A lone tryptophan, set in a loop near several β-strands, is the most distinctive residue of this site on a DUF5655 domain-containing protein from Corynebacterium. The strands contribute valines and threonines, and the surrounding loops carry arginines and tyrosines. The binder is a 123-residue nanobody. All structures and effects on binding described here come from computation, and none from experiment.

Target sequence: MNNRDDVLEYFGARDAELALYDAFESAVLERWPDTRITVHRTQVSFYNRYLFAVASLPYRRMNGWPEHCLVITFGVTDQLTSPRIAVATEPYPRRWTHHVVVSRPEEIDDELMGWVGQAWTFSMEK

Starting nanobody: QVQLQESGGGLVQAGGSLRLSCTASGRTSDLFEVGWFRQAPGKEREFVATVEWDDGDTDYADSVKGRFTISRDNAKNTVYLQMNSLKPEDTAVYYCAASLFPFGGSPELVDYWGQGTQVTVSS

The two are predicted to dock like this:
Amino acid sequence: MNNRDDVLEYFGARDAELALYDAFESAVLERWPDTRITVHRTQVSFYNRYLFAVASLPYRRMNGWPEHCLVITFGVTDQLTSPRIAVATEPYPRRWTHHVVVSRPEEIDDELMGWVGQAWTFSMEK
Amino acid sequence: QVQLQESGGGLVQAGGSLRLSCTASGRTSDLFEVGWFRQAPGKEREFVATVEWDDGDTDYADSVKGRFTISRDNAKNTVYLQMNSLKPEDTAVYYCAASLFPFGGSPELVDYWGQGTQVTVSS
């Protein structure tokens, strides 16, 4: 079973969300071509030596989020401050999990990928 | 936001049983999943079991399937890990974990951790 079939099954008929995913996947692979991608029941996970980012369909009880969106999740050592950060939590000291909601392909931009790049470096230097 | 309190750890003979509890407090209505990870000395924190907060769907690491059962008591905001047929290899600090989004067994996606409870299985 190849990875693309699993991605298509995860997104189902959600064409808008799949387009967001494809933009994100492309941006990741353009920067880090050796990225390993694993599709789970609830998310798509991106690895270098360790997991550095996740793309997932939104939790269905989420208030005020766009009807068609994708959640990008990543962890870094410091809390990022931006209106684009929907949720940030610190599960333990100097480890901040961030959840970013994207609803248009142009939101997969240099700012977002810069944050994902911080998570990539954090993961690689563990 | 959310606080997690574990209890129930201890020393037990191989083949024995132990039940861990994790009580969640704070804004628990926002949680998607609650589960358990464990960490043996010198090893990475590894996934044990998870339960979806609303739907009750469960998942288990292969190494504990058939021996461990995760469950949720809605009235008490508490998740239990029933551990049966314990082996020395199960010795670890067990951590309750909670997330606002699916974590799929990935400790990197956890939003809240408990303090941990030691489980020691003697031969």

Numbering is sequential along each chain and follows no antibody scheme. The starting design, the initial running best, binds mainly through CDR3 in the model. Its CDR1 and CDR2 reach target Tyr59 and Arg41, and its framework Trp113 rests on target Pro91 and Tyr92.

## Variant 1

Consider F101H, which is predicted to worsen binding. Binder Phe101, in CDR3, lies against target Trp65, Val71 and His99, whereas the histidine variant cannot be placed reliably on the target. A smaller, more polar ring probably suits this largely nonpolar patch less well.

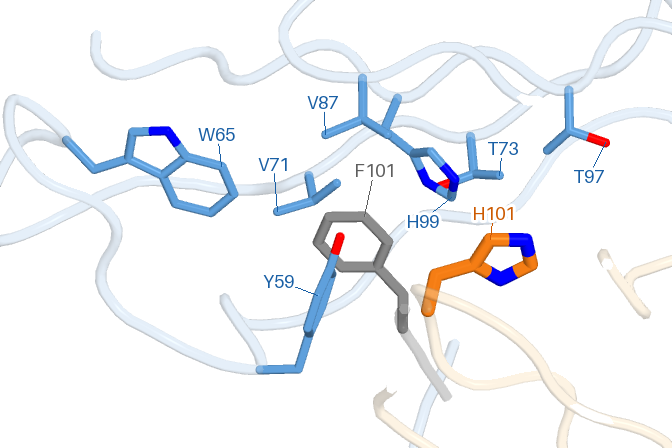
F101H near target Trp65, Val71 and His99, with the old side chain gray, the new one orange and target residues blue. The close-ups each come from a single predicted structure, whose polar contacts are dashed; the description keeps to bonds found in a majority of the models.

## Variant 2

G104K has essentially no predicted effect on binding. Binder Gly104, in CDR3, only grazes target Thr42 and Gln43. The lysine brings a positive charge near target Arg41, but its flexibility may limit the repulsion.

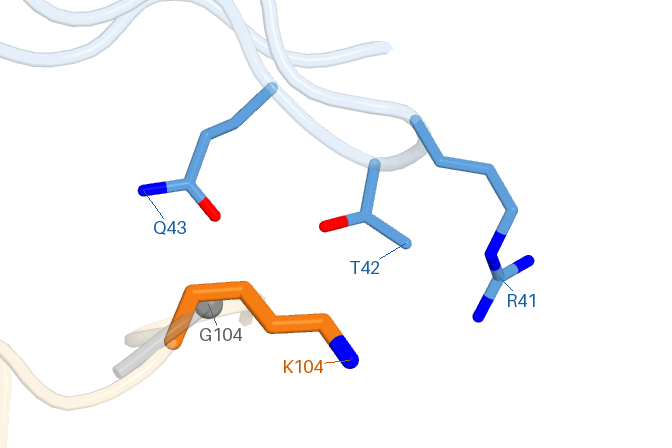
G104K with target Arg41, Thr42 and Gln43.

## Variant 3

If S29N were made, predicted binding would be about unchanged. Binder Ser29, in CDR1, has no persistent contact, and asparagine merely brushes target Arg60, consistent with a peripheral position.

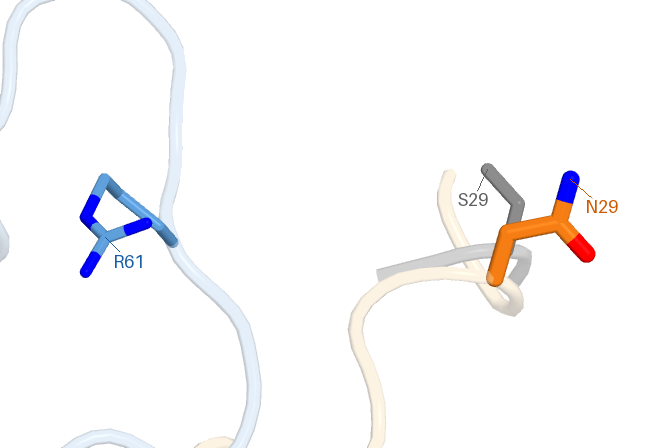
S29N with target Arg61.

## Variant 4

For S29P/D30G, the prediction is no real difference in affinity. Neither CDR1 position holds a lasting contact before or after replacement, which may explain why changes in backbone flexibility are tolerated here.

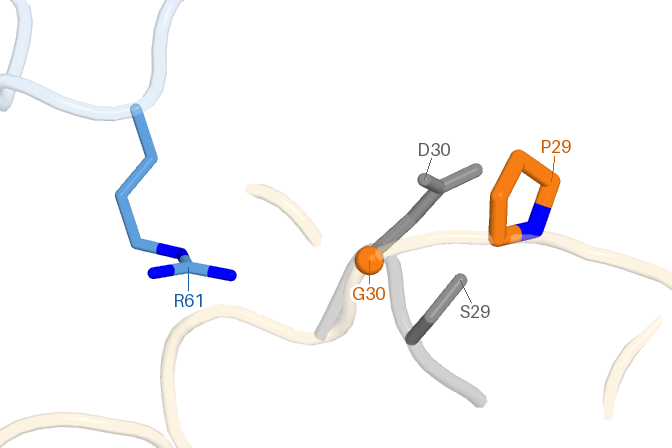
S29P/D30G with target Arg61.

## Variant 5

Consider F101L/G104F, which is expected to worsen binding greatly. The pair removes the binder's ring from target Trp65, Val71 and His99 and adds bulk where glycine skimmed target Thr42 and Gln43. No dependable binding arrangement emerges. Leucine may fit poorly or the new phenylalanine may crowd the loop, but the effects cannot be separated.

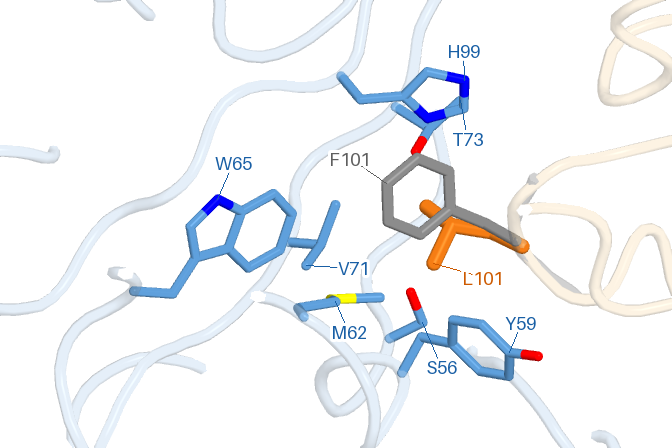
F101L near target Trp65, Val71 and His99, with the variant laid onto the earlier design's pose.

## Variant 6

F101N/L109R sharply weakens predicted binding, and the position of the nanobody again becomes uncertain. Binder Phe101 loses its ring, while Leu109, a CDR3 residue lying on target Val54 and Thr73, becomes charged. Both replacements put polar groups where nonpolar packing existed, so either could be responsible.

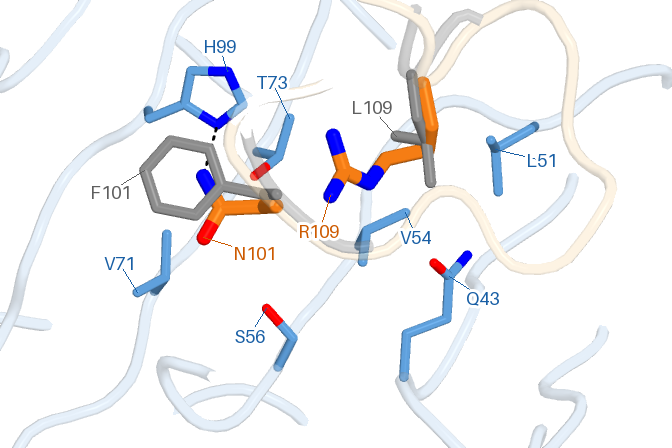
F101N/L109R with target Val54, Val71, Thr73 and His99.

## Variant 7

With E108R, binding would probably be unaffected in the model. Binder Glu108, in CDR3, touches target Leu51 and forms a backbone hydrogen bond with Arg95 and a salt bridge with Lys126. Arginine sits near both positive charges, but lies against target Phe122 and Lys126 and makes a backbone hydrogen bond with Thr97. These contacts, with added packing elsewhere, may offset the charge reversal.

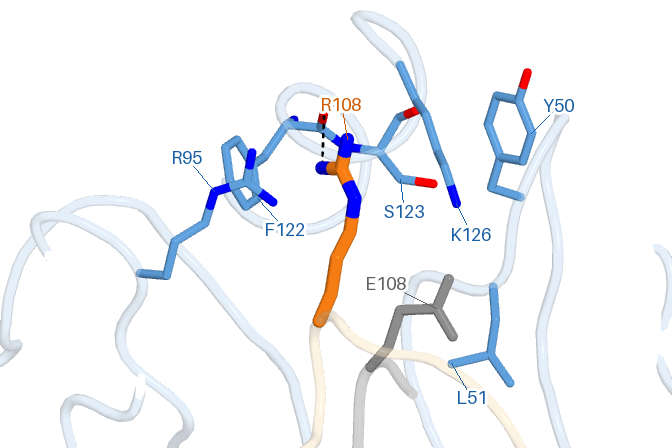
E108R with target Leu51, Arg95, Phe122 and Lys126.

## Variant 8

The computed outcome for L100I/G104P is no real change in affinity. In CDR3, Ile100 settles onto target Val87, which leucine hardly reached, and Pro104 meets target Leu51 where glycine grazed Thr42 and Gln43. Binder Leu109 also gains target Phe74. The contacts do not explain why this extra packing brings no benefit.

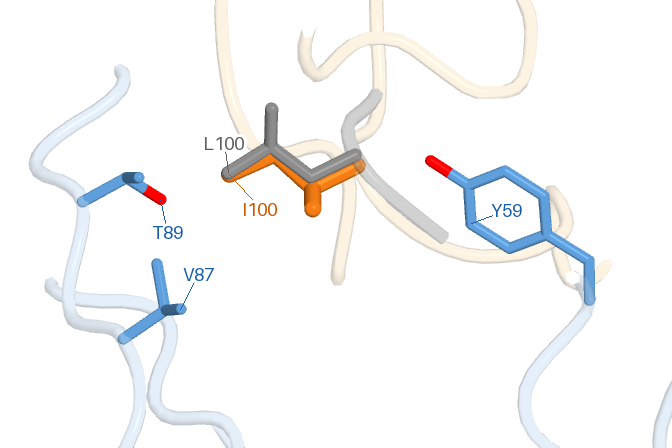
L100I with target Tyr59, Val87 and Thr89.

## Variant 9

Consider L31M/D111E, which is predicted to leave binding much as it is. CDR1 position 31 trades a glancing contact with target Tyr59 for one with Arg61. In CDR3, Glu111 stays against target Thr89 but lacks the aspartate's hydrogen bonds to Thr89 and His99. Gains elsewhere, including a hydrogen bond from binder Trp113 to target Tyr92, may balance the losses.

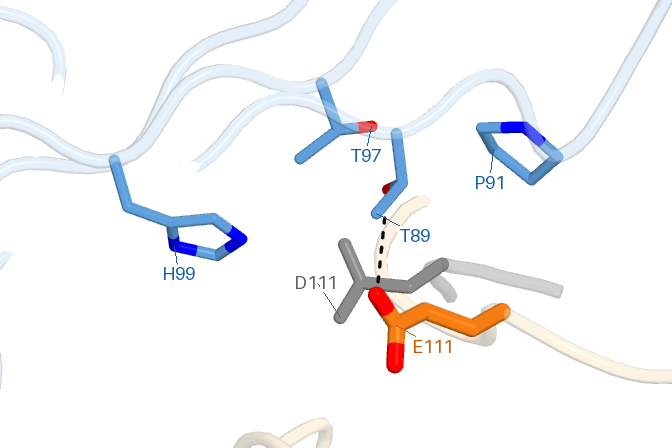
D111E with target Thr89, Pro91, Thr97 and His99.

## Variant 10

L109I greatly improves predicted binding. Like leucine, the isoleucine lies on target Val54 and Thr73, and binder framework Glu44 now packs against and hydrogen-bonds to target Tyr50. The β-branched side chain may fit the strand surface more closely, although the similar local contacts do not account for so large a gain. This variant becomes the running best.

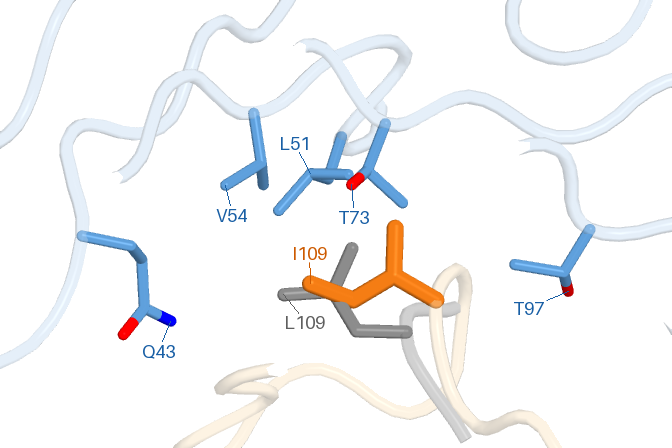
L109I with target Leu51, Val54 and Thr73.

## Variant 11

If F101M/E108D were made, predicted binding would be improved. Binder Met101 keeps the phenylalanine's contacts with target Trp65, Val71 and His99 but not Val87, suggesting that a long, flexible nonpolar chain can substitute for the ring. Glu108 in the running best touches target Leu51 and has a backbone hydrogen bond with Arg95. Asp108 instead forms salt bridges with target Arg95 and Lys126 and lies against Phe122 and Lys126.

The contacts of binder Glu44 with target Tyr50 disappear, so they seem dispensable. Neither replacement can be credited alone, and both join L109I in the running best.

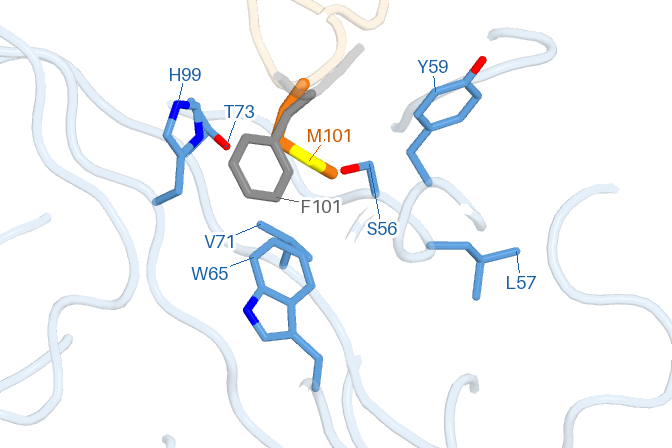
F101M with target Trp65, Val71, Thr73 and His99.

## Variant 12

For L31Q, the prediction is a large loss in affinity. Binder Leu31 only brushes target Tyr59, and glutamine makes no stable contact. However, binder Phe32 loses target Thr42 and Tyr59, and binder Asp54 loses its hydrogen bond to Tyr59, while CDR3 picks up contacts with target Gln43 and Tyr59. Since methionine is tolerated in variant 9, a nonpolar residue at 31 may help hold CDR1 in shape.

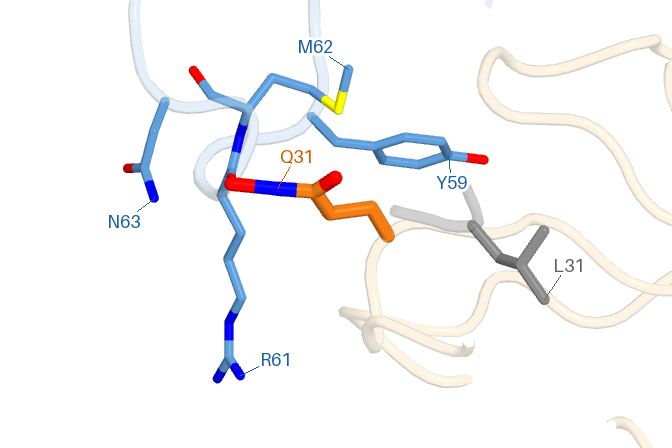
L31Q near target Tyr59, Arg61 and Met62, with the old binder laid onto the new pose.

## Variant 13

Consider I109S, which is expected to worsen binding severely. In the running best, binder Ile109 covers target Leu51, Val54, Thr73 and Phe74. Serine hardly reaches this surface and probably leaves a nonpolar hollow unfilled. A new backbone hydrogen bond between binder Asp108 and target Thr97 does not compensate.

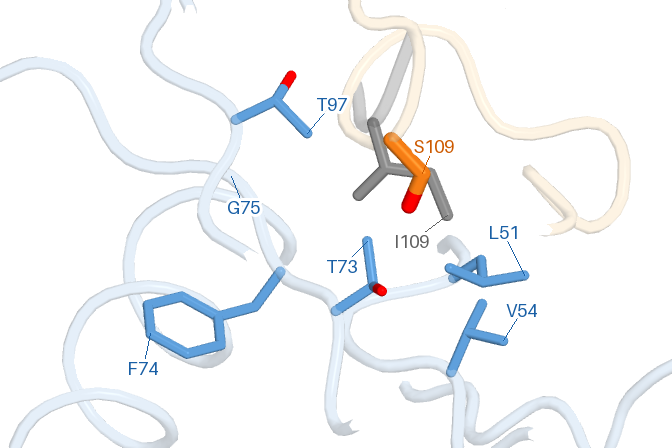
I109S with target Leu51, Val54, Thr73 and Phe74.

## Variant 14

S29Y has no appreciable effect on modelled binding. Neither serine nor tyrosine engages the target consistently from this CDR1 position. The hydrogen bond between binder Asp54 and target Tyr59 is lost, which suggests that this loss alone does not explain variant 12.

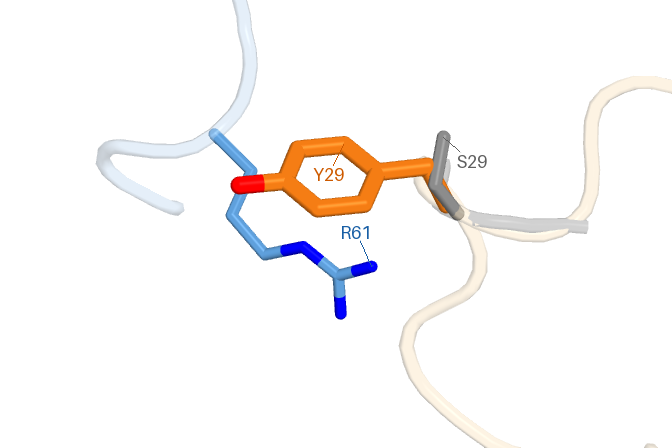
S29Y with target Arg61.

## Variant 15

With D30N/D57N, binding would be stronger in the model. CDR1 residue 30, by now resting on target Met62, keeps that contact. CDR2 residue 57 stays against target Arg41 but gives up its salt bridge. Removing negative charges that are costly to desolvate might help, but the contacts do not explain the gain or assign it to either replacement. Both enter the running best.

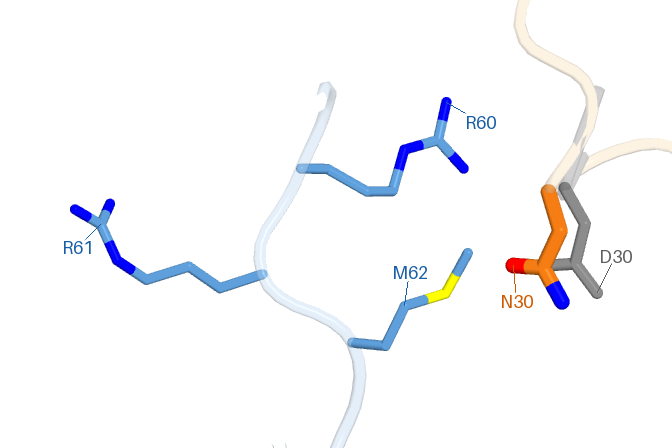
D30N with target Arg60, Arg61 and Met62.

## Variant 16

The computed outcome for E52R is a steep loss in affinity. Binder Glu52, in CDR2, forms a salt bridge with target Arg41. Arginine touches target Thr42 but sets a like charge beside Arg41, and binder Asn57 loses its contact there. Exchanging attraction for repulsion is the likely cause.

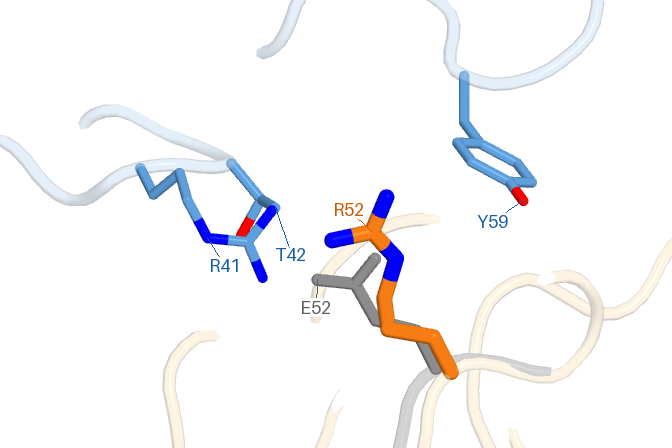
E52R with target Arg41, Thr42 and Tyr59.

## Final design and target preferences

The best design overall is variant 15, carrying D30N/D57N/F101M/E108D/L109I. Its interface is modelled with confidence, and its predicted binding is far better than that of the starting nanobody.

Final sequence: QVQLQESGGGLVQAGGSLRLSCTASGRTSNLFEVGWFRQAPGKEREFVATVEWDDGNTDYADSVKGRFTISRDNAKNTVYLQMNSLKPEDTAVYYCAASLMPFGGSPDIVDYWGQGTQVTVSS

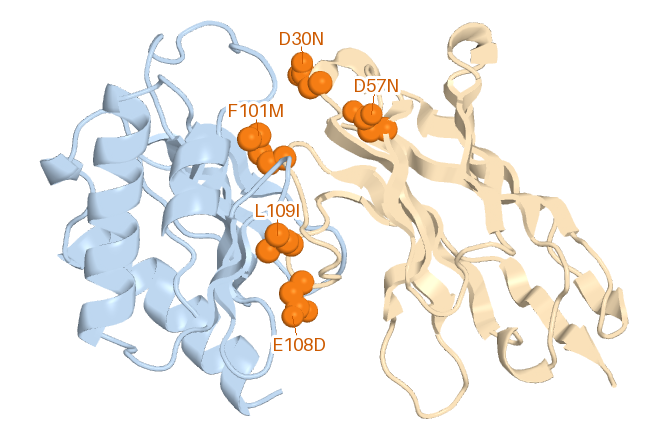
The final complex, with the target pale blue, the binder pale orange and side chains that differ from the start as orange spheres.

The predictions favor nonpolar side chains at two CDR3 positions. Isoleucine is preferred at binder 109, over target Leu51, Val54, Thr73 and Phe74, and methionine or phenylalanine suits binder 101, against target Val71 and His99. They also favor glutamate at binder 52, opposite target Arg41, and leucine or methionine at binder 31.

Other positions appear more permissive. Aspartate at binder 108 pairs with target Lys126, although arginine is tolerated in the starting background. Binder 29 accepts varied side chains, 104 accepts lysine or proline, and asparagines at 30 and 57 are favored as a pair. The models also retain a supporting stretch, largely untested by replacement, in which binder residues 110 to 113 meet target Thr89, Pro91, Tyr92, Thr97 and His99.

The predictions argue against serine at binder 109, histidine at 101, glutamine at 31 and arginine at 52, and against the combinations F101L/G104F and F101N/L109R.